Designing a minibinder for a Clostridiales histidine kinase

The starting design is a 69-residue minibinder that lays its first helix across a beta sheet of its target, a histidine kinase from a Clostridiales bacterium. All structures and binding outcomes here are computed from models of the complex rather than measured.

Target sequence: MVKLDQKEVPLNFKELDLNEMLEGIIKRLLPLAKEKNIHIRYEKVKDITATVDEMKLTLAVANLVDNAIKYTPEGGEVEMKLDADHQNVFISVADTGIGIPDDEVARVFERFYRVDKTRDRETGGTGLGLSITHSTIMMHNGSIKVYSKEDEGTTILVRIPIRQNVS

Starting design: MYELVRVIDAELESGLLFQLLSDFPSFGDGRFRIPGFHTDADGRYRVETERYRAPDGSPRYRARVYRRR

Predicted complex (target, then binder):
Amino acid sequence: MVKLDQKEVPLNFKELDLNEMLEGIIKRLLPLAKEKNIHIRYEKVKDITATVDEMKLTLAVANLVDNAIKYTPEGGEVEMKLDADHQNVFISVADTGIGIPDDEVARVFERFYRVDKTRDRETGGTGLGLSITHSTIMMHNGSIKVYSKEDEGTTILVRIPIRQNVS
Amino acid sequence: MYELVRVIDAELESGLLFQLLSDFPSFGDGRFRIPGFHTDADGRYRVETERYRAPDGSPRYRARVYRRR
């Protein structure tokens, strides 16, 4: 195990109802989705509670949903899923948007990565937040993956352990 | 010619897809179906996915990954 310098802000891990977290994110972003006539789909399938930092994880996942809405043309769809096995929680955010070119998929978590340099100022200002989302997920001892097809859409997969080492 | 190089089993579809992308990033250029098959962008790997039931009746998911020789 390697502890690297400069990780100075510890997470505040607490038990959190992840369905409620996702529903809150959707409620907050629904006006933006409606403005673009984008349908957000989420259906609770079971109760899922995990040990997470509520503020940081909410921001990380909200950034994923915000990007999905931002890069999906009018009339598209964003689907969120939440599930868990006995060890991990899985959160996915999928869109029917413009997708990411095959040769850029490996770079989407780089700091300052932008899909379209001219559009980021109008749609979000700060670009992606995906490096911040990635960092937050890693601090939860999780992992994040992308699969995407240009002109078909993007799916972001997040895996986080249900329980954290609290110390 | 393709040879089997990995079998992945998971309790959830999302877990299967997550592990597949972790072990074989080149599958990140497509959309997967379970059951189904997919060839990665370079044509180097193929994956066959399936759904089966554990002894307790719960659904489970498997990916068989093949590599071109």
């Amino acid at each position: 195990m390697v502890k690297l310098d400069q990780k100075e802000v510890p997470l505040n891990f607490k038990e959190l109802d992840l369905n409620e977290m996702l529903e809150g994110i959707i409620k907050r972003l629904l006006p933006l989705a409606k403005e673009k006539n984008i349908h957000i789909r989420y259906e609770k399938v079971k109760d899922i509670t995990a040990t997470v930092d509520e503020m940081k994880l909410t921001l990380a996942v909200a950034n994923l949903v915000d990007n999905a809405i931002k890069y999906t043309p009018e009339g598209g769809e964003v689907e969120m899923k939440l599930d868990a096995d006995h060890q991990n929680v899985f959160i996915s955010v999928a869109d029917t948007g413009i997708g990411i070119p095959d040769d850029e998929v490996a770079r989407v978590f780089e700091r300052f990565y932008r899909v379209d340099k001219t559009r980021d100022r109008e749609t979000g200002g700060t670009g992606l937040g995906l490096s911040i989302t990635h960092s937050t997920i890693m601090m939860h001892n999780g992992s994040i993956k992308v699969y995407s097809k240009e002109d078909e859409g993007t799916t972001i997969l997040v895996r986080i352990p249900i329980r954290q080492n609290v110390s | 010619m393709y040879e089997l190089v990995r079998v992945i089993d998971a309790e959830l579809e999302s877990g299967l897809l997550f592990q597949l992308l972790s072990d074989f990033p080149s599958f990140g250029d497509g959309r997967f179906r379970i059951p189904g098959f997919h060839t990665d962008a370079d044509g180097r790997y193929r994956v066959e996915t399936e759904r089966y039931r554990a002894p307790d009746g719960s659904p489970r998911y498997r990916a068989r990954v093949y590599r071109r020789r």

On the binder's helix, Phe18 nestles among the target's Phe90, Ser143, Lys145, Leu157 and Arg159, while Leu17 and Leu21 rest against target Tyr147. Loops flank the helix: in one, binder Glu11 and Leu12 lie by target Asp85, and in the other, binder Gly28 shares a backbone hydrogen bond with target Ser148.

Q: Trial 1 is E11K/G15L. Binder Glu11 touches target Asp85 and hydrogen-bonds to His86, while Gly15, in the binder's helix, grazes target Phe90. What happens?

A: Predicted affinity is about the same, and the starting design remains the running best. Lys11 has no lasting contact, Leu15 meets target Phe90, and binder Gly30 gains a backbone hydrogen bond with target Ser148. Gains and losses may cancel.

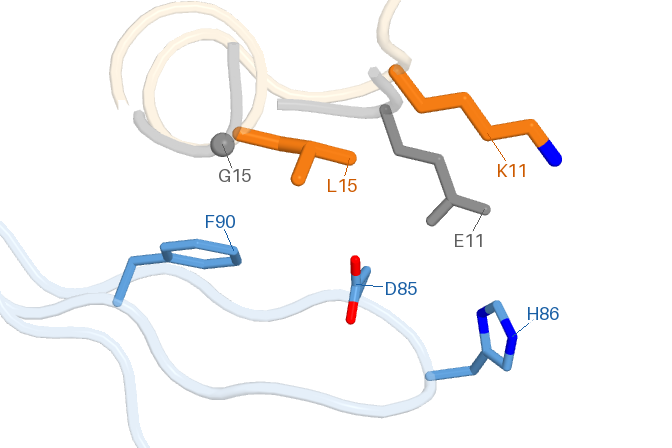
E11K/G15L beside target Asp85, His86 and Phe90, with old side chains gray, new ones orange and target residues blue. Throughout, dashed lines are the polar contacts of just the one model drawn; a bond that most other predictions lack is treated as absent in the text.

Q: Trial 2 is E11K/L12M/L21Y. Next to Glu11, binder Leu12 covers target Asp83, Ala84, Asp85 and Phe90, while binder Leu21 lies against target Lys145 and Tyr147. How does it fare?

A: It is less likely to bind, by the model, and is dropped. No reliable placement emerges. Since E11K was tolerated before, suspicion falls on the reshaped side chains at 12 and 21.

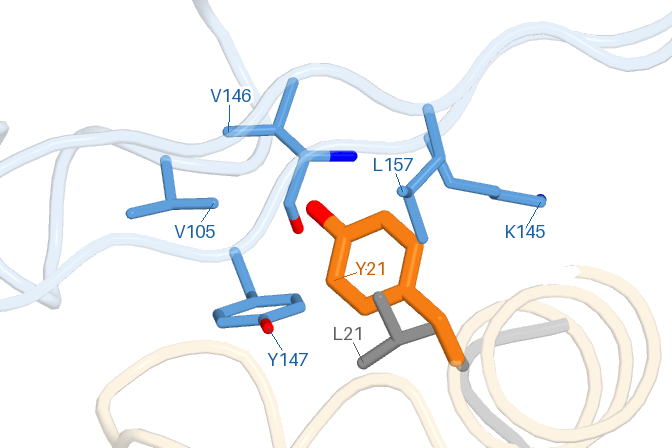
L21Y laid onto the earlier design's pose, with target Val105, Lys145 and Tyr147.

Q: Trial 3, E11S/F18Y/G30M, alters binder Glu11 by target His86, the well-surrounded Phe18, and loop residue Gly30, which brushes target Tyr147 and Ser148. What follows?

A: The set is predicted to be harmful, and the binder's position becomes uncertain. Burying tyrosine's hydroxyl may be costly, though no swap is isolated.

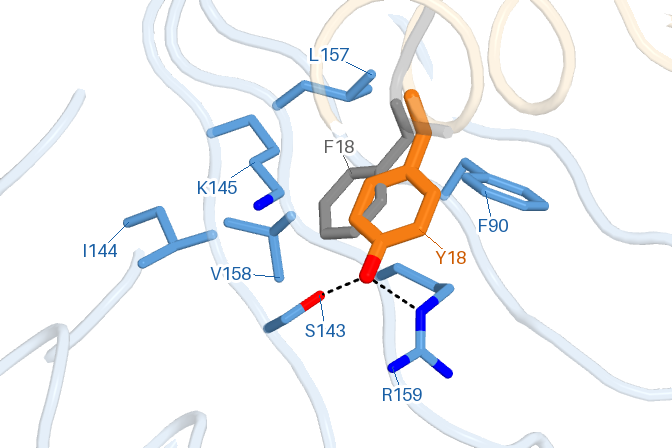
F18Y among target Phe90, Ser143, Lys145, Leu157 and Arg159.

Q: Trial 4 is S14N, at a binder helix position touching target Phe90. Does it matter?

A: The swap is predicted to be harmless but is not kept. Asn14 still touches Phe90, apparently doing much as serine did. Binder Phe32 gains a backbone hydrogen bond to target Tyr147, while binder Leu21 leaves target Lys145.

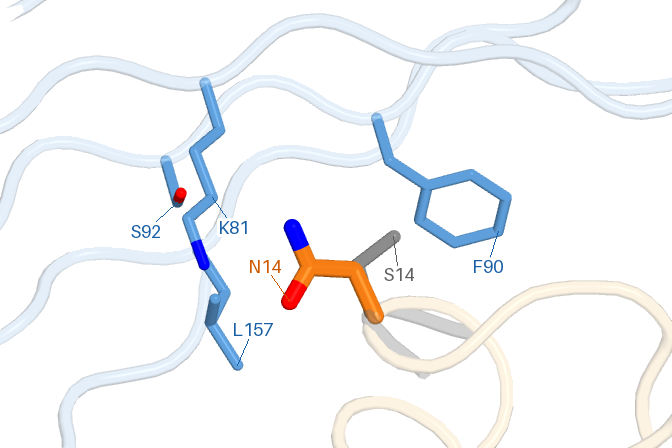
S14N near target Lys81, Phe90, Ser92 and Leu157.

Q: Trial 5, S14D/G15F, replaces neighboring binder residues that touch and graze target Phe90, respectively. What is the effect?

A: Predicted affinity is far lower, with no dependable model of the complex. A charge beside an aromatic ring, or bulk replacing glycine, could be responsible.

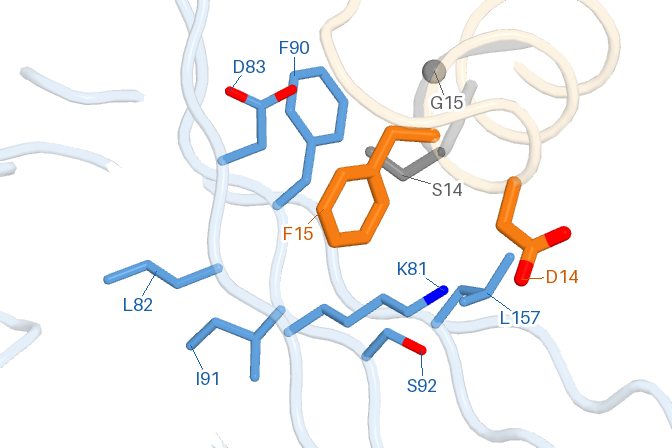
S14D/G15F near target Lys81, Asp83, Phe90 and Ser92.

Q: Trial 6 is S22D/D29N. Binder Ser22, in the helix, just reaches target Lys145, and binder Asp29, in a loop, skims target Asp102, Ser148 and Lys149. What does moving the negative charge do?

A: Predicted affinity is higher, making this the running best. Asp22 forms salt bridges with target Lys145 and Arg159, and Asn29 settles against Asp102, although binder Glu11 loses its bond to target His86. The pair plausibly adds attraction at a basic patch and eases repulsion at an acidic one, but their shares are unknown.

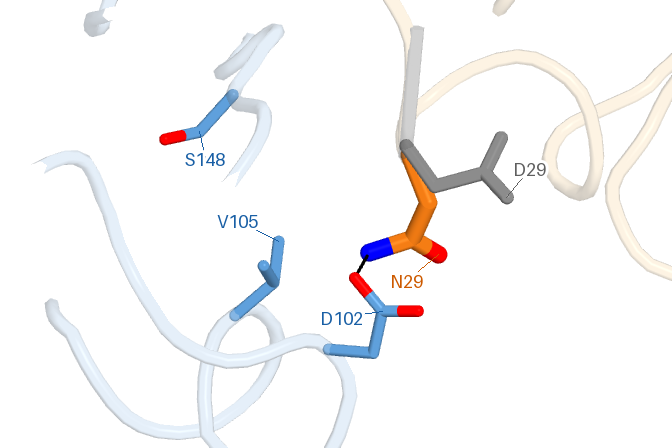
D29N beside target Asp102, Val105 and Ser148.

Q: Trial 7 is E11K/L12R/E13N. Binder Glu11 now only brushes target Asp85 and His86, Leu12 holds its patch by target Phe90, and Glu13 forms a salt bridge with target Lys81. What results?

A: The variant is far less likely to bind, by the model, and cannot be placed reliably. Losing a hydrophobic contact and a salt bridge together is a likely cause.

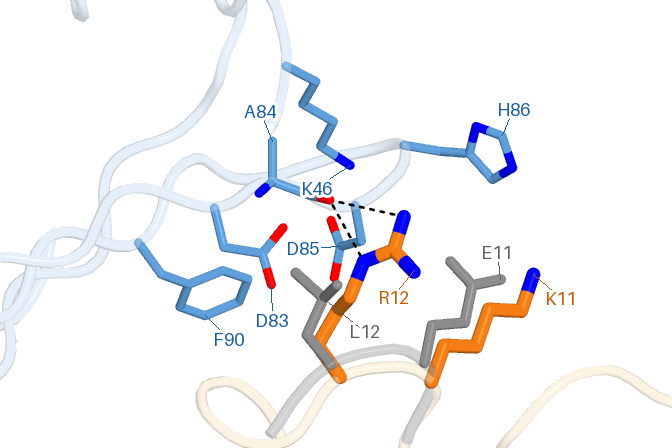
E11K/L12R near target Asp83, Asp85, His86 and Phe90.

Q: Trial 8, E11D, shortens the binder's acid beside target Asp85 and His86. Does anything change?

A: Predicted affinity holds level, so Glu11 stays. Asp11 has no steady partner, but there was probably little contact to lose.

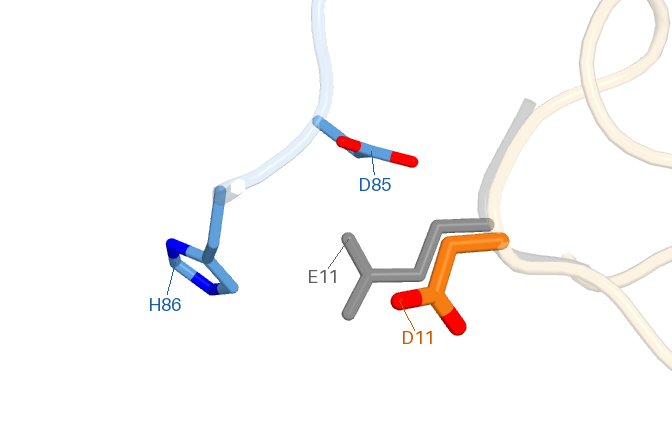
E11D beside target Asp85 and His86.

Q: Trial 9 is F18R. Binder Phe18 contacts target Phe90, Ser143 through Lys145, and Leu157 through Arg159. How does arginine compare?

A: It is predicted to be very harmful, leaving no convincing arrangement of the chains. Arginine presumably gives up the ring's snug packing while bringing positive charge toward Lys145 and Arg159.

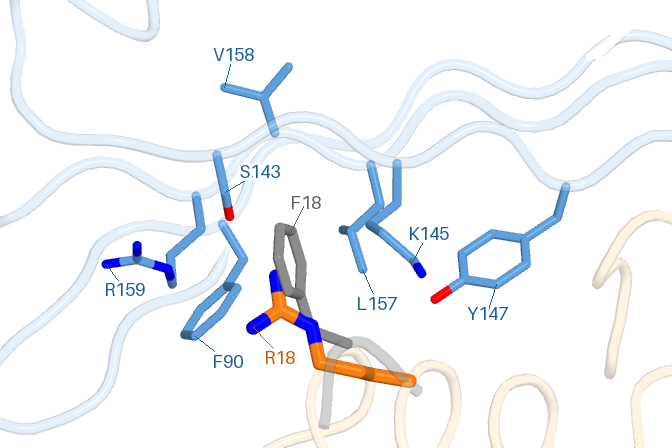
F18R among target Phe90, Lys145, Leu157 and Arg159.

Q: Trial 10, E11H/L12Y, puts rings into the binder loop that meets target Asp83 through His86 and Phe90. What is the outcome?

A: Predicted affinity is much lower, and the docking is uncertain. Tyrosine may fit leucine's site poorly, though histidine could also contribute.

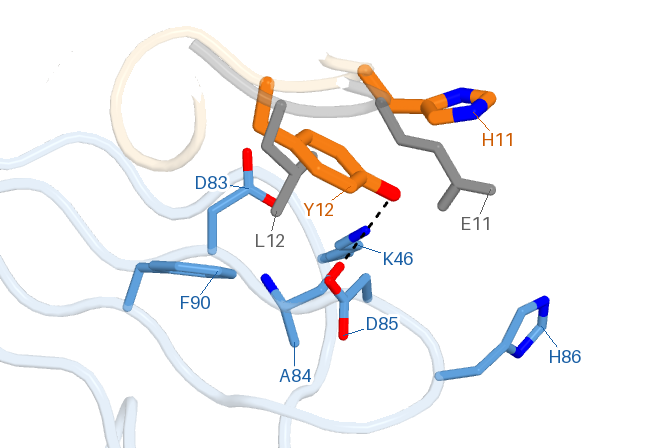
E11H/L12Y near target Asp83, Asp85, His86 and Phe90.

Q: Trial 11 is G28Q. Binder Gly28 bonds to target Ser148, backbone to backbone. What does a side chain do here?

A: It is predicted to be helpful and joins the running best. Gln28 keeps the bond and also leans on target Val105, which probably explains the gain.

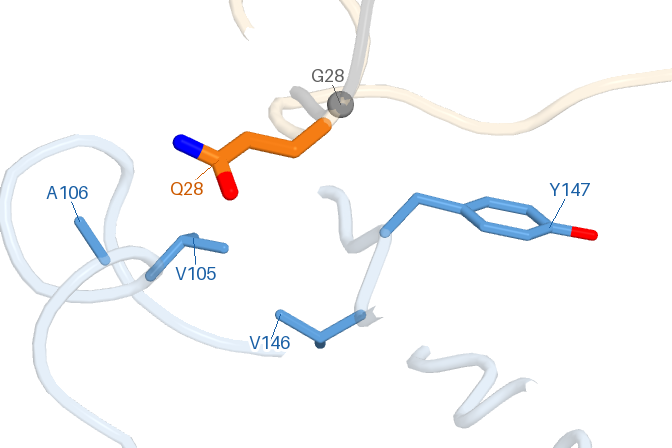
G28Q near target Val105, Ala106, Val146 and Tyr147.

Q: Trial 12 is S14L, replacing the binder serine against target Phe90. How does leucine do?

A: This design is more likely to bind, by the model, and becomes the running best. Leu14 spans target Lys81, Phe90 and Ser92. Broader coverage of the sheet seems to outweigh binder Leu17 slipping from target Tyr147.

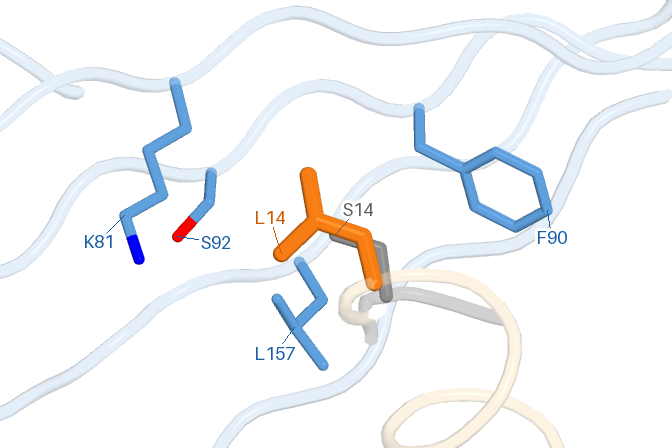
S14L near target Lys81, Phe90, Ser92 and Leu157.

Q: Trial 13, E13S, changes the binder helix residue paired with target Lys81. What happens?

A: Predicted affinity is lower, so Glu13 stays. Ser13 makes no stable contact, suggesting that the salt bridge contributes.

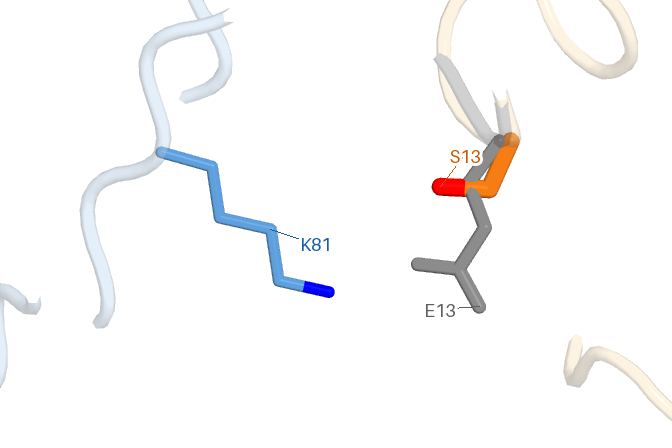
E13S beside target Lys81.

Q: Trial 14 is E11L, at a binder loop residue that now only grazes target Asp85. What is expected?

A: The swap is predicted to be very harmful, and the model finds no trustworthy placement. So faint a contact does not explain the loss.

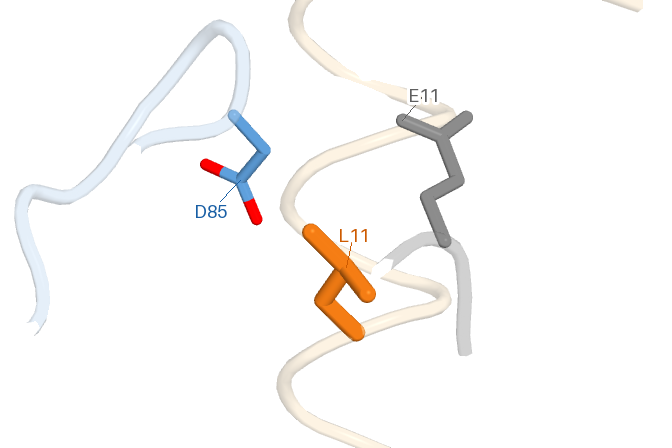
E11L laid onto the earlier design's pose, beside target Asp85.

Q: Trial 15 is G30Q. Binder Gly30 now shares a backbone hydrogen bond with target Ser148. What does glutamine do?

A: It is predicted to be harmless, and the running best is unchanged. The bond persists, and binder Leu17 regains target Tyr147. The new side chain apparently finds nothing to grip.

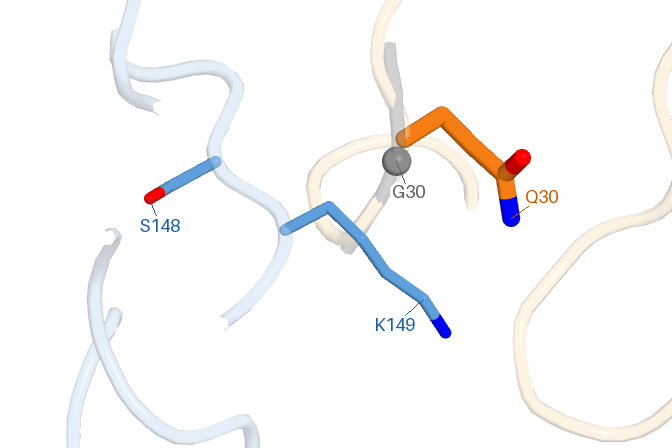
G30Q beside target Ser148 and Lys149.

Q: Trial 16 is L12M/G15F/G30I. Binder Leu12 covers target Asp83 through Asp85 and Phe90, Gly15 skims that same ring, and Gly30 bonds to target Ser148. How does the set fare?

A: Predicted affinity is about unchanged, and none is kept. Met12 preserves leucine's contacts, Phe15 meets Phe90, and Ile30 loses the backbone bond. Tolerance of L12M and G15F here points toward L21Y in trial 2 and S14D in trial 5, though the backgrounds differ.

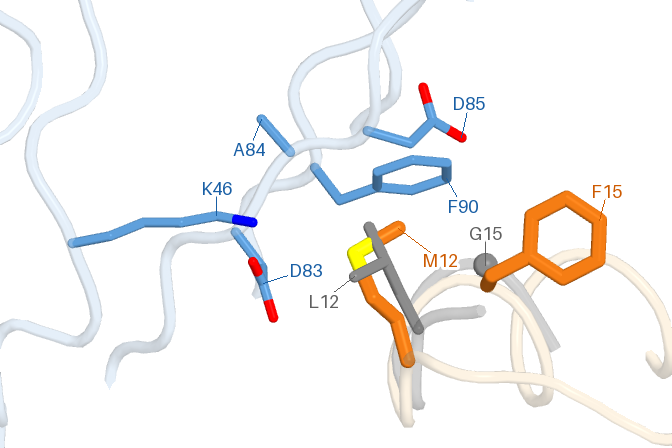
L12M/G15F near target Asp83, Ala84, Asp85 and Phe90.

Q: Trial 17 is L14N/L17I/F32L. Binder Leu14 spans target Lys81, Phe90 and Ser92, binder Leu17 brushes target Tyr147 and Leu157, and binder Phe32, in a loop, rests on Tyr147. What follows?

A: Predicted affinity is higher, and all three swaps are kept. Asn14 touches Phe90 and Leu157 and hydrogen-bonds to Ser92, Ile17 sits against Tyr147 and Leu157, and Leu32 retains Tyr147. Asparagine alone made no difference in trial 4, so its new bond may depend on its neighbors, and no single swap can be credited.

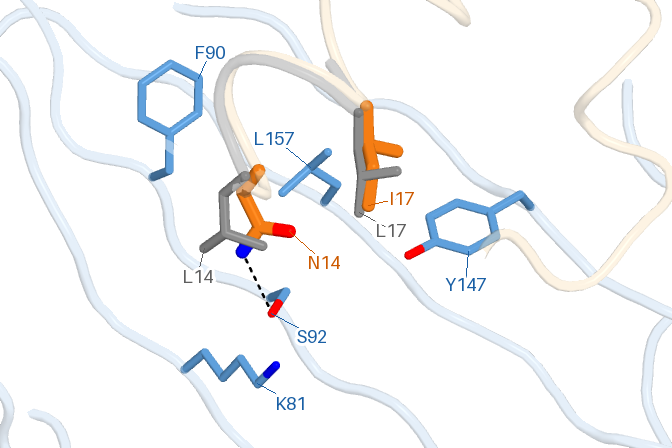
L14N/L17I near target Phe90, Ser92, Tyr147 and Leu157.

The best design overall comes from trial 17. It carries S14N/L17I/S22D/G28Q/D29N/F32L, and its predicted affinity is far higher than the starting design's.

Final design: MYELVRVIDAELENGLIFQLLDDFPSFQNGRLRIPGFHTDADGRYRVETERYRAPDGSPRYRARVYRRR

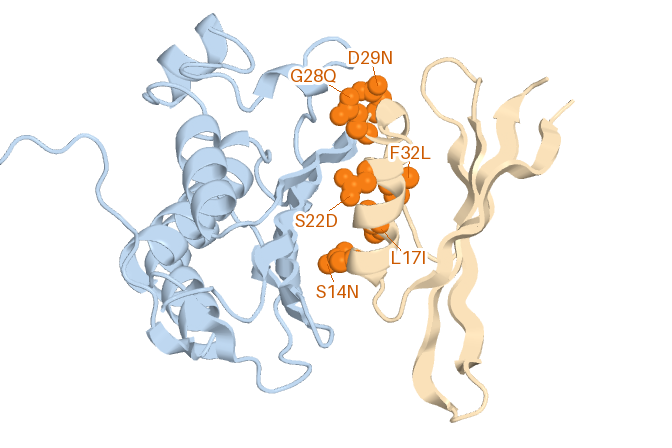
The final complex, with the target pale blue, the binder pale orange and side chains that differ from the start as orange spheres.

The predictions favor a hydrophobic core against this target's sheet: binder Phe18 between target Phe90 and Lys145, leucine or methionine at binder position 12, and binder Ile17, Leu21 and Leu32 around target Tyr147. Binder position 14 suits leucine or, in the final context, a hydrogen-bonding asparagine.

Around that core, they favor acids at binder positions 13 and 22, facing target Lys81 and the Lys145 and Arg159 pair. In the binder's loop, Gln28 reaches target Val105, neutral Asn29 meets target Asp102, and the backbones of 28 and 30 bond to target Ser148. Binder Arg31, never varied, hydrogen-bonds to the backbones of target Asp95 and Glu152.

In the binder, the predictions argue against arginine at 18, leucine at 11 and losing the acid at 13. Tyrosine at 12, 18 or 21, arginine at 12 and aspartate at 14 also look risky, though each appears only alongside other swaps.